# Side-chain edits to a minibinder against a bacterial HTH cro/C1-type protein

The binder covered a largely helical surface of a bacterial HTH cro/C1-type domain-containing protein. This surface was rich in arginine and lysine and also presented tryptophan, glutamine and a loop glutamate.

Target sequence: MEQQENMVRKWRRWLELSQAELAERVGVSRQTIANIEKGNYSPSVHLALAICHELGKTVEEVFGKEQEQ

Starting minibinder, 85 residues: SKAYQAAADEITKKAGEEARRRKLGGKLTWEELFEKMDEVDKIAQKWIDEKVKETGLDKQELRAIVYDKMDELFREIKHAVKAAN

Structure prediction before any mutation:
């Protein structure tokens, strides 16, 4: 299965939110958040927007695949 | 549950030692902190896999507990970096 890198775990940790807390806020299971963080699950557009809203980041900042070097 | 906590505590203790060897908690940019913590997370993932093979514990359940503890480790490191900067 192809992994998709994203910044969900990093921004979630920065805000000191648990996986369970983020999952509750966006209406999915904790395991769904874990799979998104690992890149094993690509969220729908609506779920991605909800995640970004809760993280206070844009879709590009969370899912844009750009890595700072 | 006690077996899962003990395994997760062991893995997280080793992750904390690795973070200290990598100087996490000193003066770092946030980008350096994320990069170095990602390396520690990958090593912790390998330790989870090894512990599952050794013990037969459920991988997803052990991972969930370890992730919670790694989140706490990151929080402690973030606060130490803020104090150092």
């Amino acid at each position: 299965m192809e992994q998709q890198e994203n910044m969900v775990r990093k921004w979630r940790r920065w805000l000191e939110l648990s996986q369970a807390e983020l999952a509750e806020r966006v209406g999915v299971s904790r395991q769904t958040i874990a799979n998104i963080e690992k890149g094993n699950y690509s969220p729908s557009v609506h779920l991605a927007l909800a995640i970004c809203h809760e993280l206070g980041k844009t879709v590009e900042e969370v899912f844009g695949k750009e890595q700072e070097q | 549950s006690k077996a899962y906590q003990a395994a997760a505590d062991e893995i997280t203790k080793k992750a904390g030692e690795e973070a200290r060897r990598r100087k996490l908690g000193g003066k770092l940019t946030w980008e350096e902190l994320f990069e170095k913590m990602d390396e520690v997370d990958k090593i912790a993932q390998k330790w989870i896999d090894e512990k599952v093979k050794e013990t037969g514990l459920d991988k997803q359940e052990l991972r969930a507990i370890v992730y919670d503890k790694m989140d706490e480790l990151f929080r402690e490191i973030k606060h130490a970096v803020k104090a150092a900067n």

All structures were computed, as was each edit's effect on binding, and nothing was measured. Each candidate was compared with its parent, the best design up to that point.

## 1. Tryptophan in place of Asp41

Asp41, on binder helix 2, formed a salt bridge with target Arg13. According to the model, tryptophan here likely diminished binding greatly. No reliable bound arrangement emerged, perhaps because a bulky, neutral ring could not replace a compact charge pair.

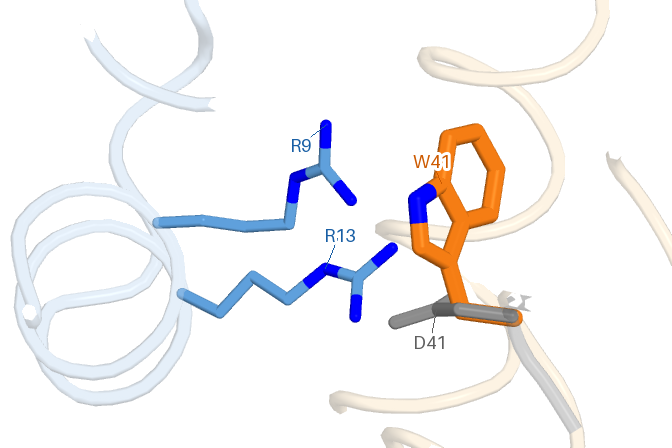
Tryptophan (orange) in place of Asp41 (gray), overlaid on the parent's pose, with target Arg9 and Arg13 (blue). In every panel, a dashed line is a polar contact in that particular model; the text counts only contacts that most of the models share.

## 2. Glutamate in place of Asp41

This edit lengthened the acidic partner of target Arg13 by one methylene group. Following the edit, predicted binding was sharply reduced. The candidate could not be placed with confidence, suggesting that charge alone was insufficient and side-chain length mattered.

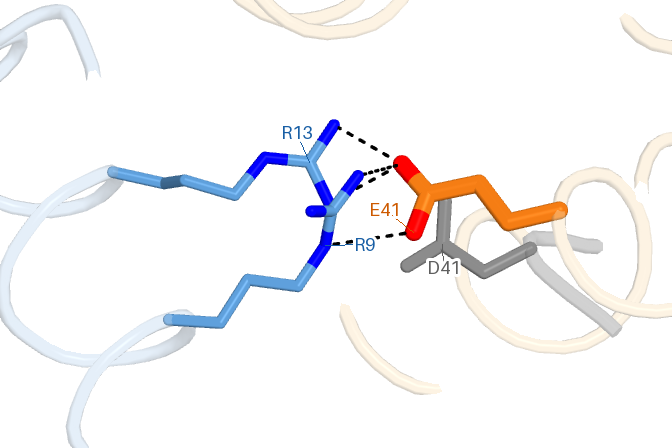
Glutamate in place of Asp41, with target Arg9 and Arg13.

## 3. Tyrosine in place of Asp71

Asp71, on binder helix 3, formed salt bridges with target Arg12 and Arg13. Put simply, tyrosine was predicted to make the binder hold far less tightly. The complex became uncertain, probably because both arginines lost an acidic partner.

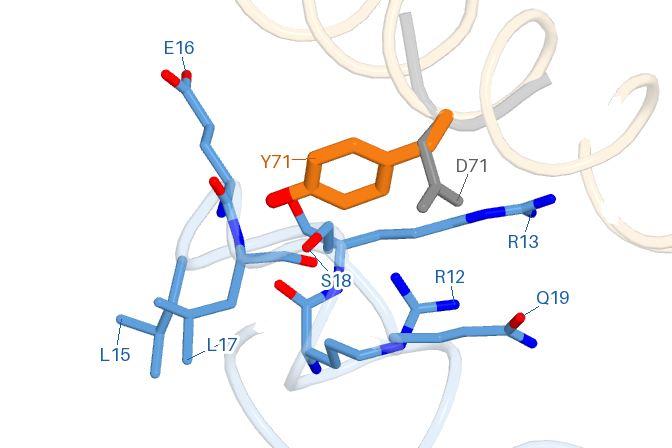
Tyrosine in place of Asp71, overlaid on the parent's pose, with target residues including Arg12 and Arg13.

## 4. Glutamate in place of Phe74

Phe74, on helix 3, lay against target Arg13 and Trp14. The model indicated that glutamate likely weakened binding severely. It found no convincing placement, implying that this site needed nonpolar packing more than another acid near arginine.

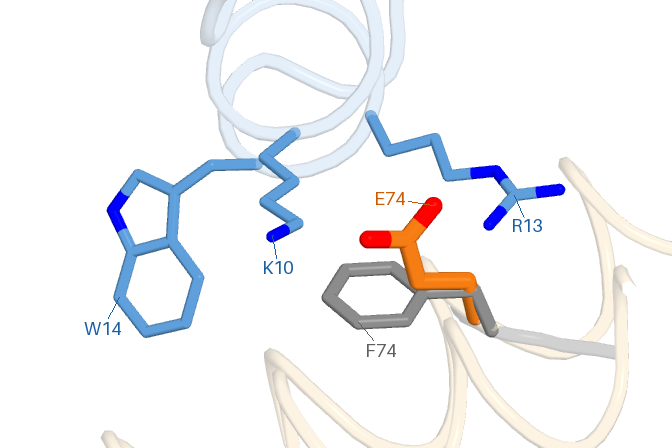
Glutamate in place of Phe74, overlaid on the parent's pose, with target Lys10, Arg13 and Trp14.

## 5. Aspartate in place of Phe34

Phe34, on helix 2, nestled against target Lys10, Trp11 and Trp14. With aspartate there, computed binding fell steeply. No dependable complex resulted, and a small carboxylate, costly to strip of water, was presumably a poor match for the tryptophans.

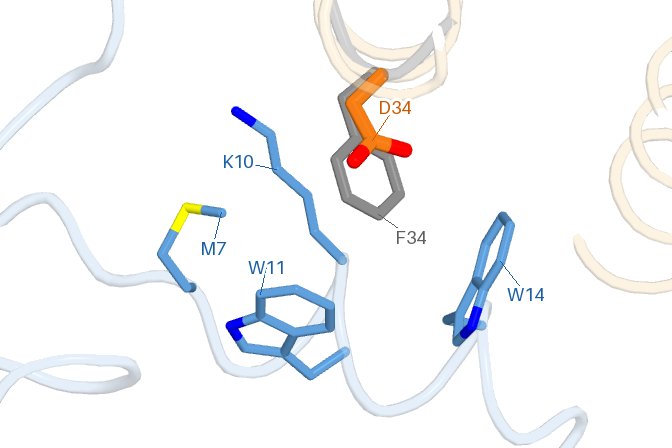
Aspartate in place of Phe34, overlaid on the parent's pose, with target Met7, Lys10, Trp11 and Trp14.

## 6. Glutamate in place of Arg63

Arg63, on helix 3, sat near target Lys38, which was also positive. In short, glutamate was predicted to make the binder hold far more tightly. Glu63 formed a salt bridge with Lys38, and turning repulsion into attraction apparently outweighed losing the Gln60 hydrogen bond to target Gln31 and the Tyr67 contact with target Arg9. This candidate became the parent.

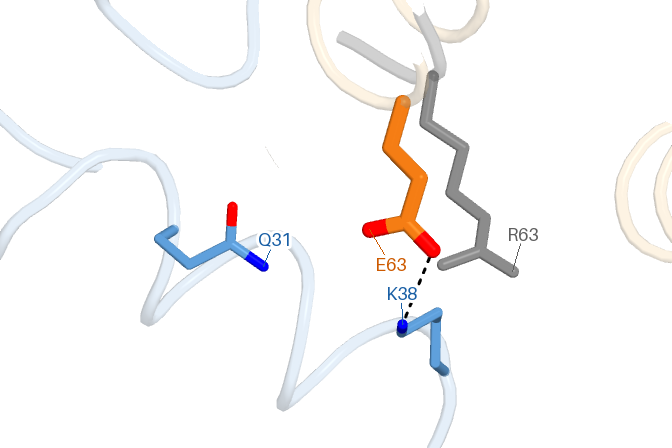
Glutamate in place of Arg63, with target Gln31 and Lys38.

## 7. Glutamate in place of Asp71

This edit extended the acid that paired with target Arg12 and Arg13. By the model's account, it likely diminished binding greatly. Both bridges persisted, with added packing against Arg13, while binder Glu31 paired with target Lys10 and Glu63 hydrogen-bonded to target Gln31. However, binder Arg75 and Lys78 lost their packing against target Glu16 and Trp14, respectively, so the longer chain may have unsettled helix 3.

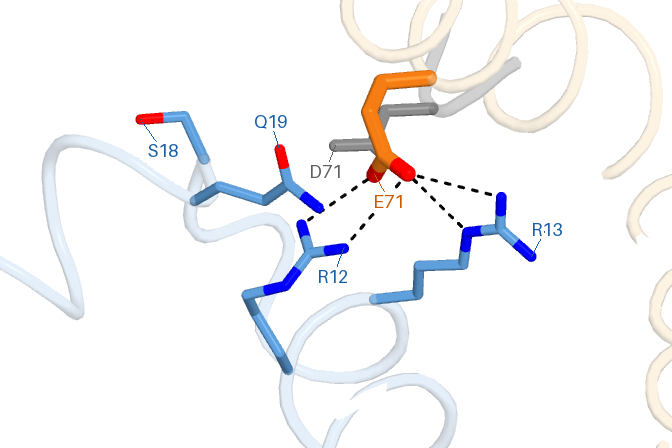
Glutamate in place of Asp71, with target Arg12, Arg13, Ser18 and Gln19.

## 8. Glutamine in place of Glu63

The parent's Glu63 paired with target Lys38. Following the edit to glutamine, predicted binding was much reduced. Gln63, similar in size but neutral, made no lasting target contact, which pointed to charge as glutamate's main contribution.

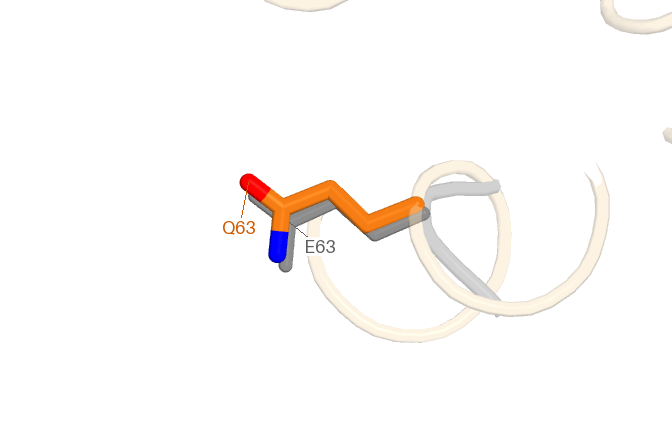
Glutamine in place of Glu63, with the parent overlaid on the candidate's pose and no target residue near enough to draw.

## 9. Leucine in place of Lys82

Lys82, near the end of helix 3, had no consistent target contact. In plain terms, leucine was predicted to tighten binding, and it was carried forward. Leu82 did not engage the target either, but contacts were gained elsewhere: Phe34 with target Met7, an Asp38 salt bridge with target Lys10, and a His79 hydrogen bond to target Glu16. Any benefit was probably indirect, perhaps through leucine's preference for helices.

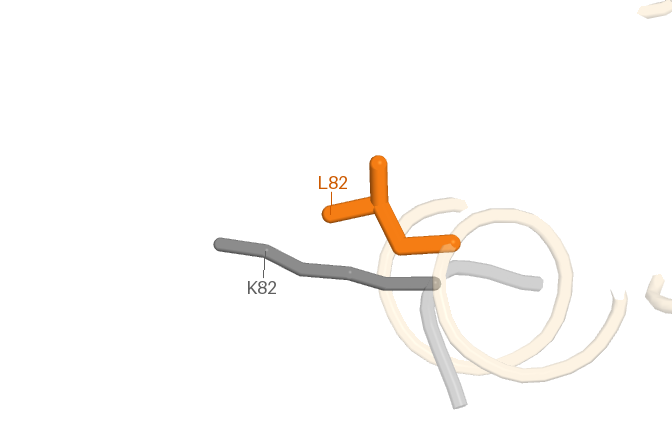
Leucine in place of Lys82, with no target residue near enough to draw.

## 10. Isoleucine in place of Trp30

Trp30, on binder helix 2, rested against target Trp14. The model suggested that isoleucine likely enhanced binding, and the edit was kept. Ile30 touched the same residue, so the contacts did not explain the gain, although a smaller nonpolar group may have fitted more easily.

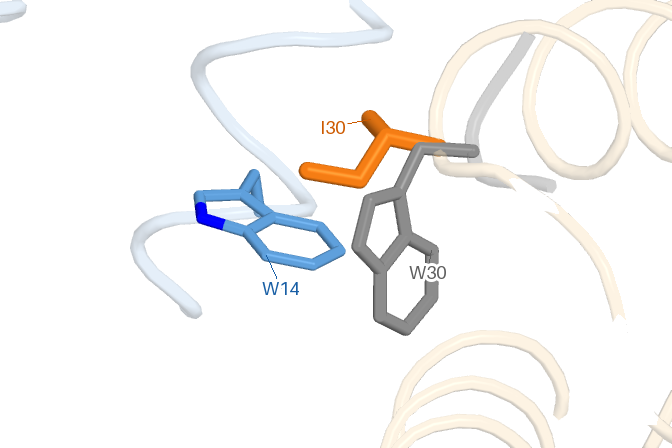
Isoleucine in place of Trp30, with target Trp14.

## 11. Threonine in place of Tyr67

In the parent, Tyr67 on helix 3 contacted target Gln19 and Ala34. Following the edit, modelled binding was enhanced, and this candidate became the parent. Thr67 retained only the Gln19 contact, and binder Asp41 lost a salt bridge to target Arg9. These losses did not account for the improvement; reduced bulk possibly let the helix settle better.

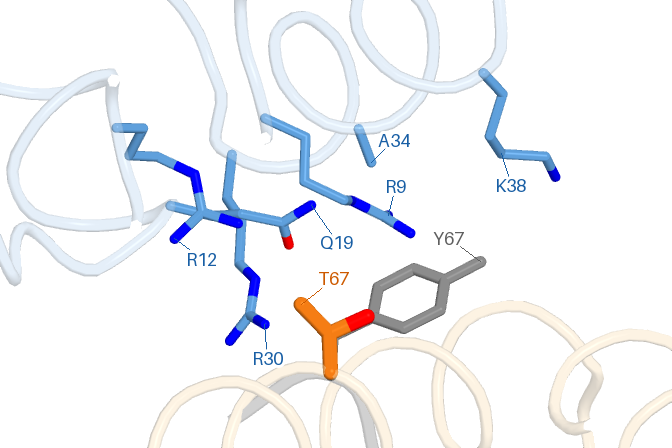
Threonine in place of Tyr67, with target residues including Arg9, Gln19 and Ala34.

## 12. Lysine in place of Gln60

Gln60, on helix 3, leaned against target Gln31. Put simply, the binder was expected to hold about as tightly with lysine, and the parent was retained. Lys60 kept that contact, with no evident effect from its charge.

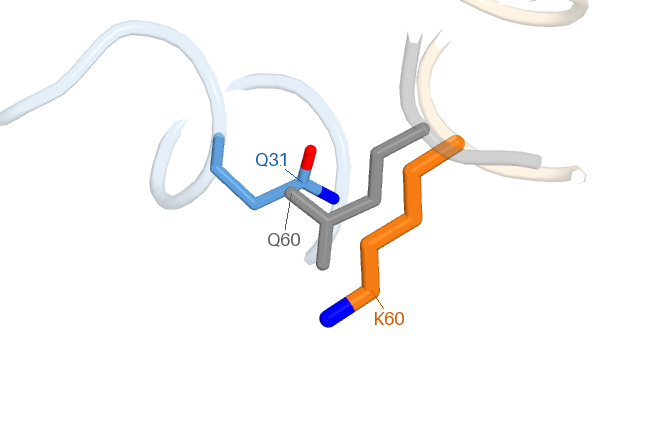
Lysine in place of Gln60, with target Gln31.

## 13. Tyrosine in place of Gln60

Here an aromatic ring replaced the amide that touched target Gln31. According to the model, tyrosine likely had little effect on binding, and it was not kept. Tyr60 also met Gln31, suggesting that this contact tolerated varied chemistry.

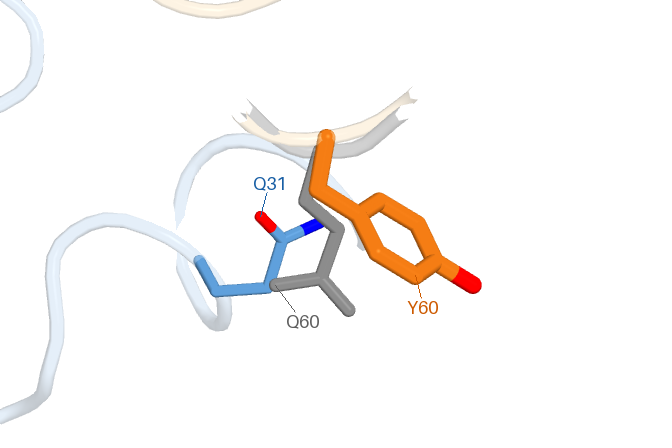
Tyrosine in place of Gln60, with target Gln31.

## 14. Alanine in place of Asp41

This edit removed the helix 2 carboxylate that paired with target Arg13. Afterwards, predicted binding was reduced. Ala41 made no stable target contact, and binder Phe74 lost its packing against target Trp14, so the salt bridge may also have steadied nearby contacts.

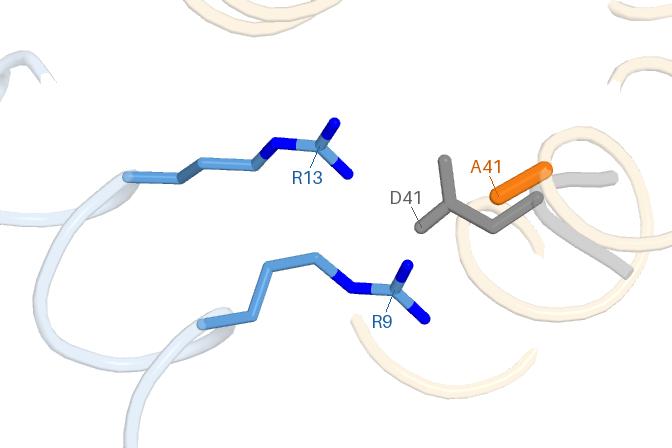
Alanine in place of Asp41, with target Arg9 and Arg13.

## 15. Glutamine in place of Ala64

Ala64, on helix 3, hydrogen-bonded through its backbone to target Arg30. In short, glutamine left the predicted grip about the same, and the parent stood. Gln64 preserved that bond, packed against Arg30 and hydrogen-bonded to target Gln31, gains perhaps offset by the cost of ordering a flexible side chain.

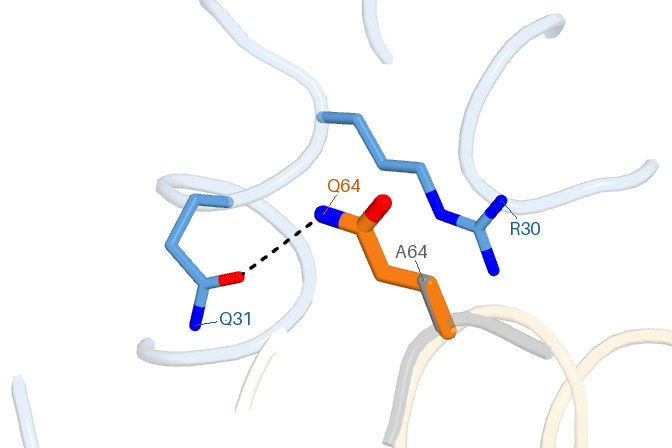
Glutamine in place of Ala64, with target Arg30 and Gln31.

## 16. Tryptophan in place of Glu63

Glu63 supplied the salt bridge to target Lys38. The model indicated that tryptophan likely diminished binding. Trp63 lay against the lysine, but this packing apparently could not make up for the lost charge pair.

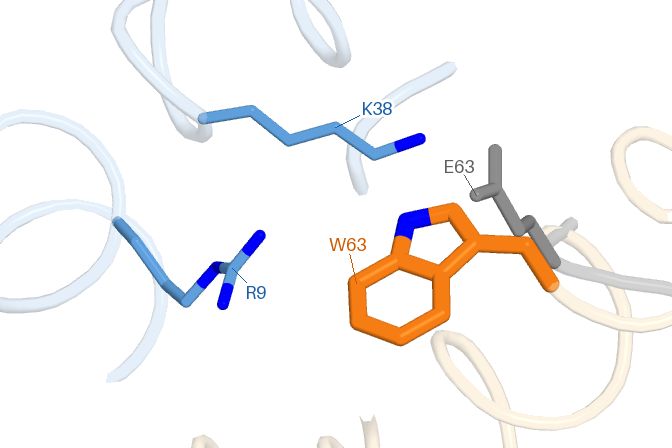
Tryptophan in place of Glu63, with target Arg9 and Lys38.

## 17. Threonine in place of Asp38

Asp38, on helix 2, formed a salt bridge with target Lys10. Following the edit, computed binding was essentially unaltered, and the parent was retained. Thr38 only grazed Lys10, suggesting that this bridge contributed little.

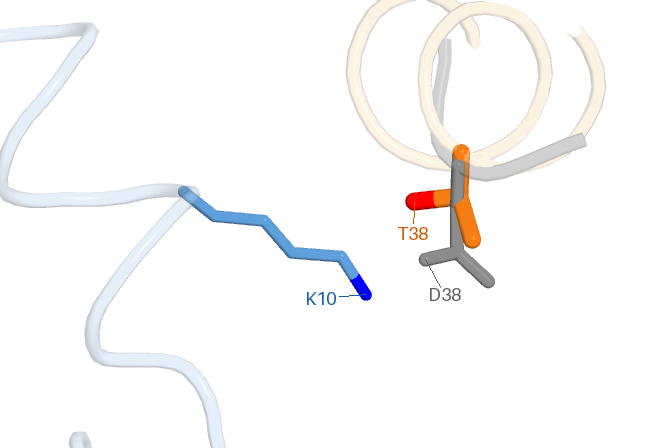
Threonine in place of Asp38, with target Lys10.

## The final design and the target's preferences

The best design was candidate 11, which combined Ile30, Glu63, Thr67 and Leu82. It had a confidently modelled interface and was predicted to bind far better than the starting design.

Final sequence: SKAYQAAADEITKKAGEEARRRKLGGKLTIEELFEKMDEVDKIAQKWIDEKVKETGLDKQELEAIVTDKMDELFREIKHAVLAAN

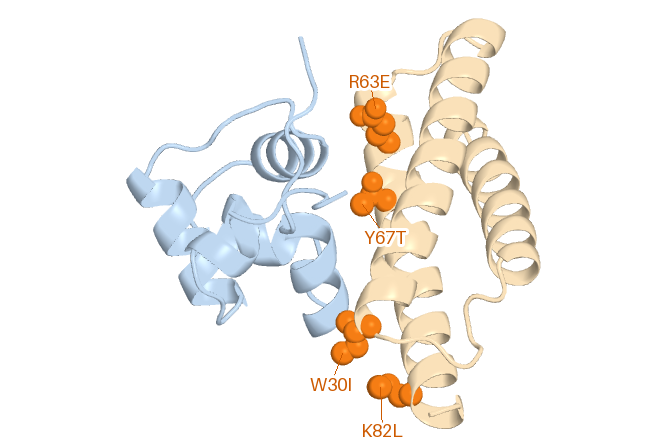
The final complex, with the target in pale blue, the binder in pale orange and side chains that differ from the start as orange spheres.

The predictions favored a binder that met the target's positive charges with well-placed acids: short aspartates at 41 for Arg13 and at 71 for Arg12 and Arg13, and glutamate at 63 for Lys38. They also favored nonpolar packing around target Trp14, with phenylalanines at 34 and 74 and a compact isoleucine at 30. Threonine was preferred to tyrosine at 67, and leucine to lysine at 82, while positions 38, 60 and 64 tolerated the alternatives tried. The predictions argued against putting acids in place of those phenylalanines, lengthening or neutralizing Asp41 or Asp71, and facing target Lys38 with a positive or neutral side chain at 63.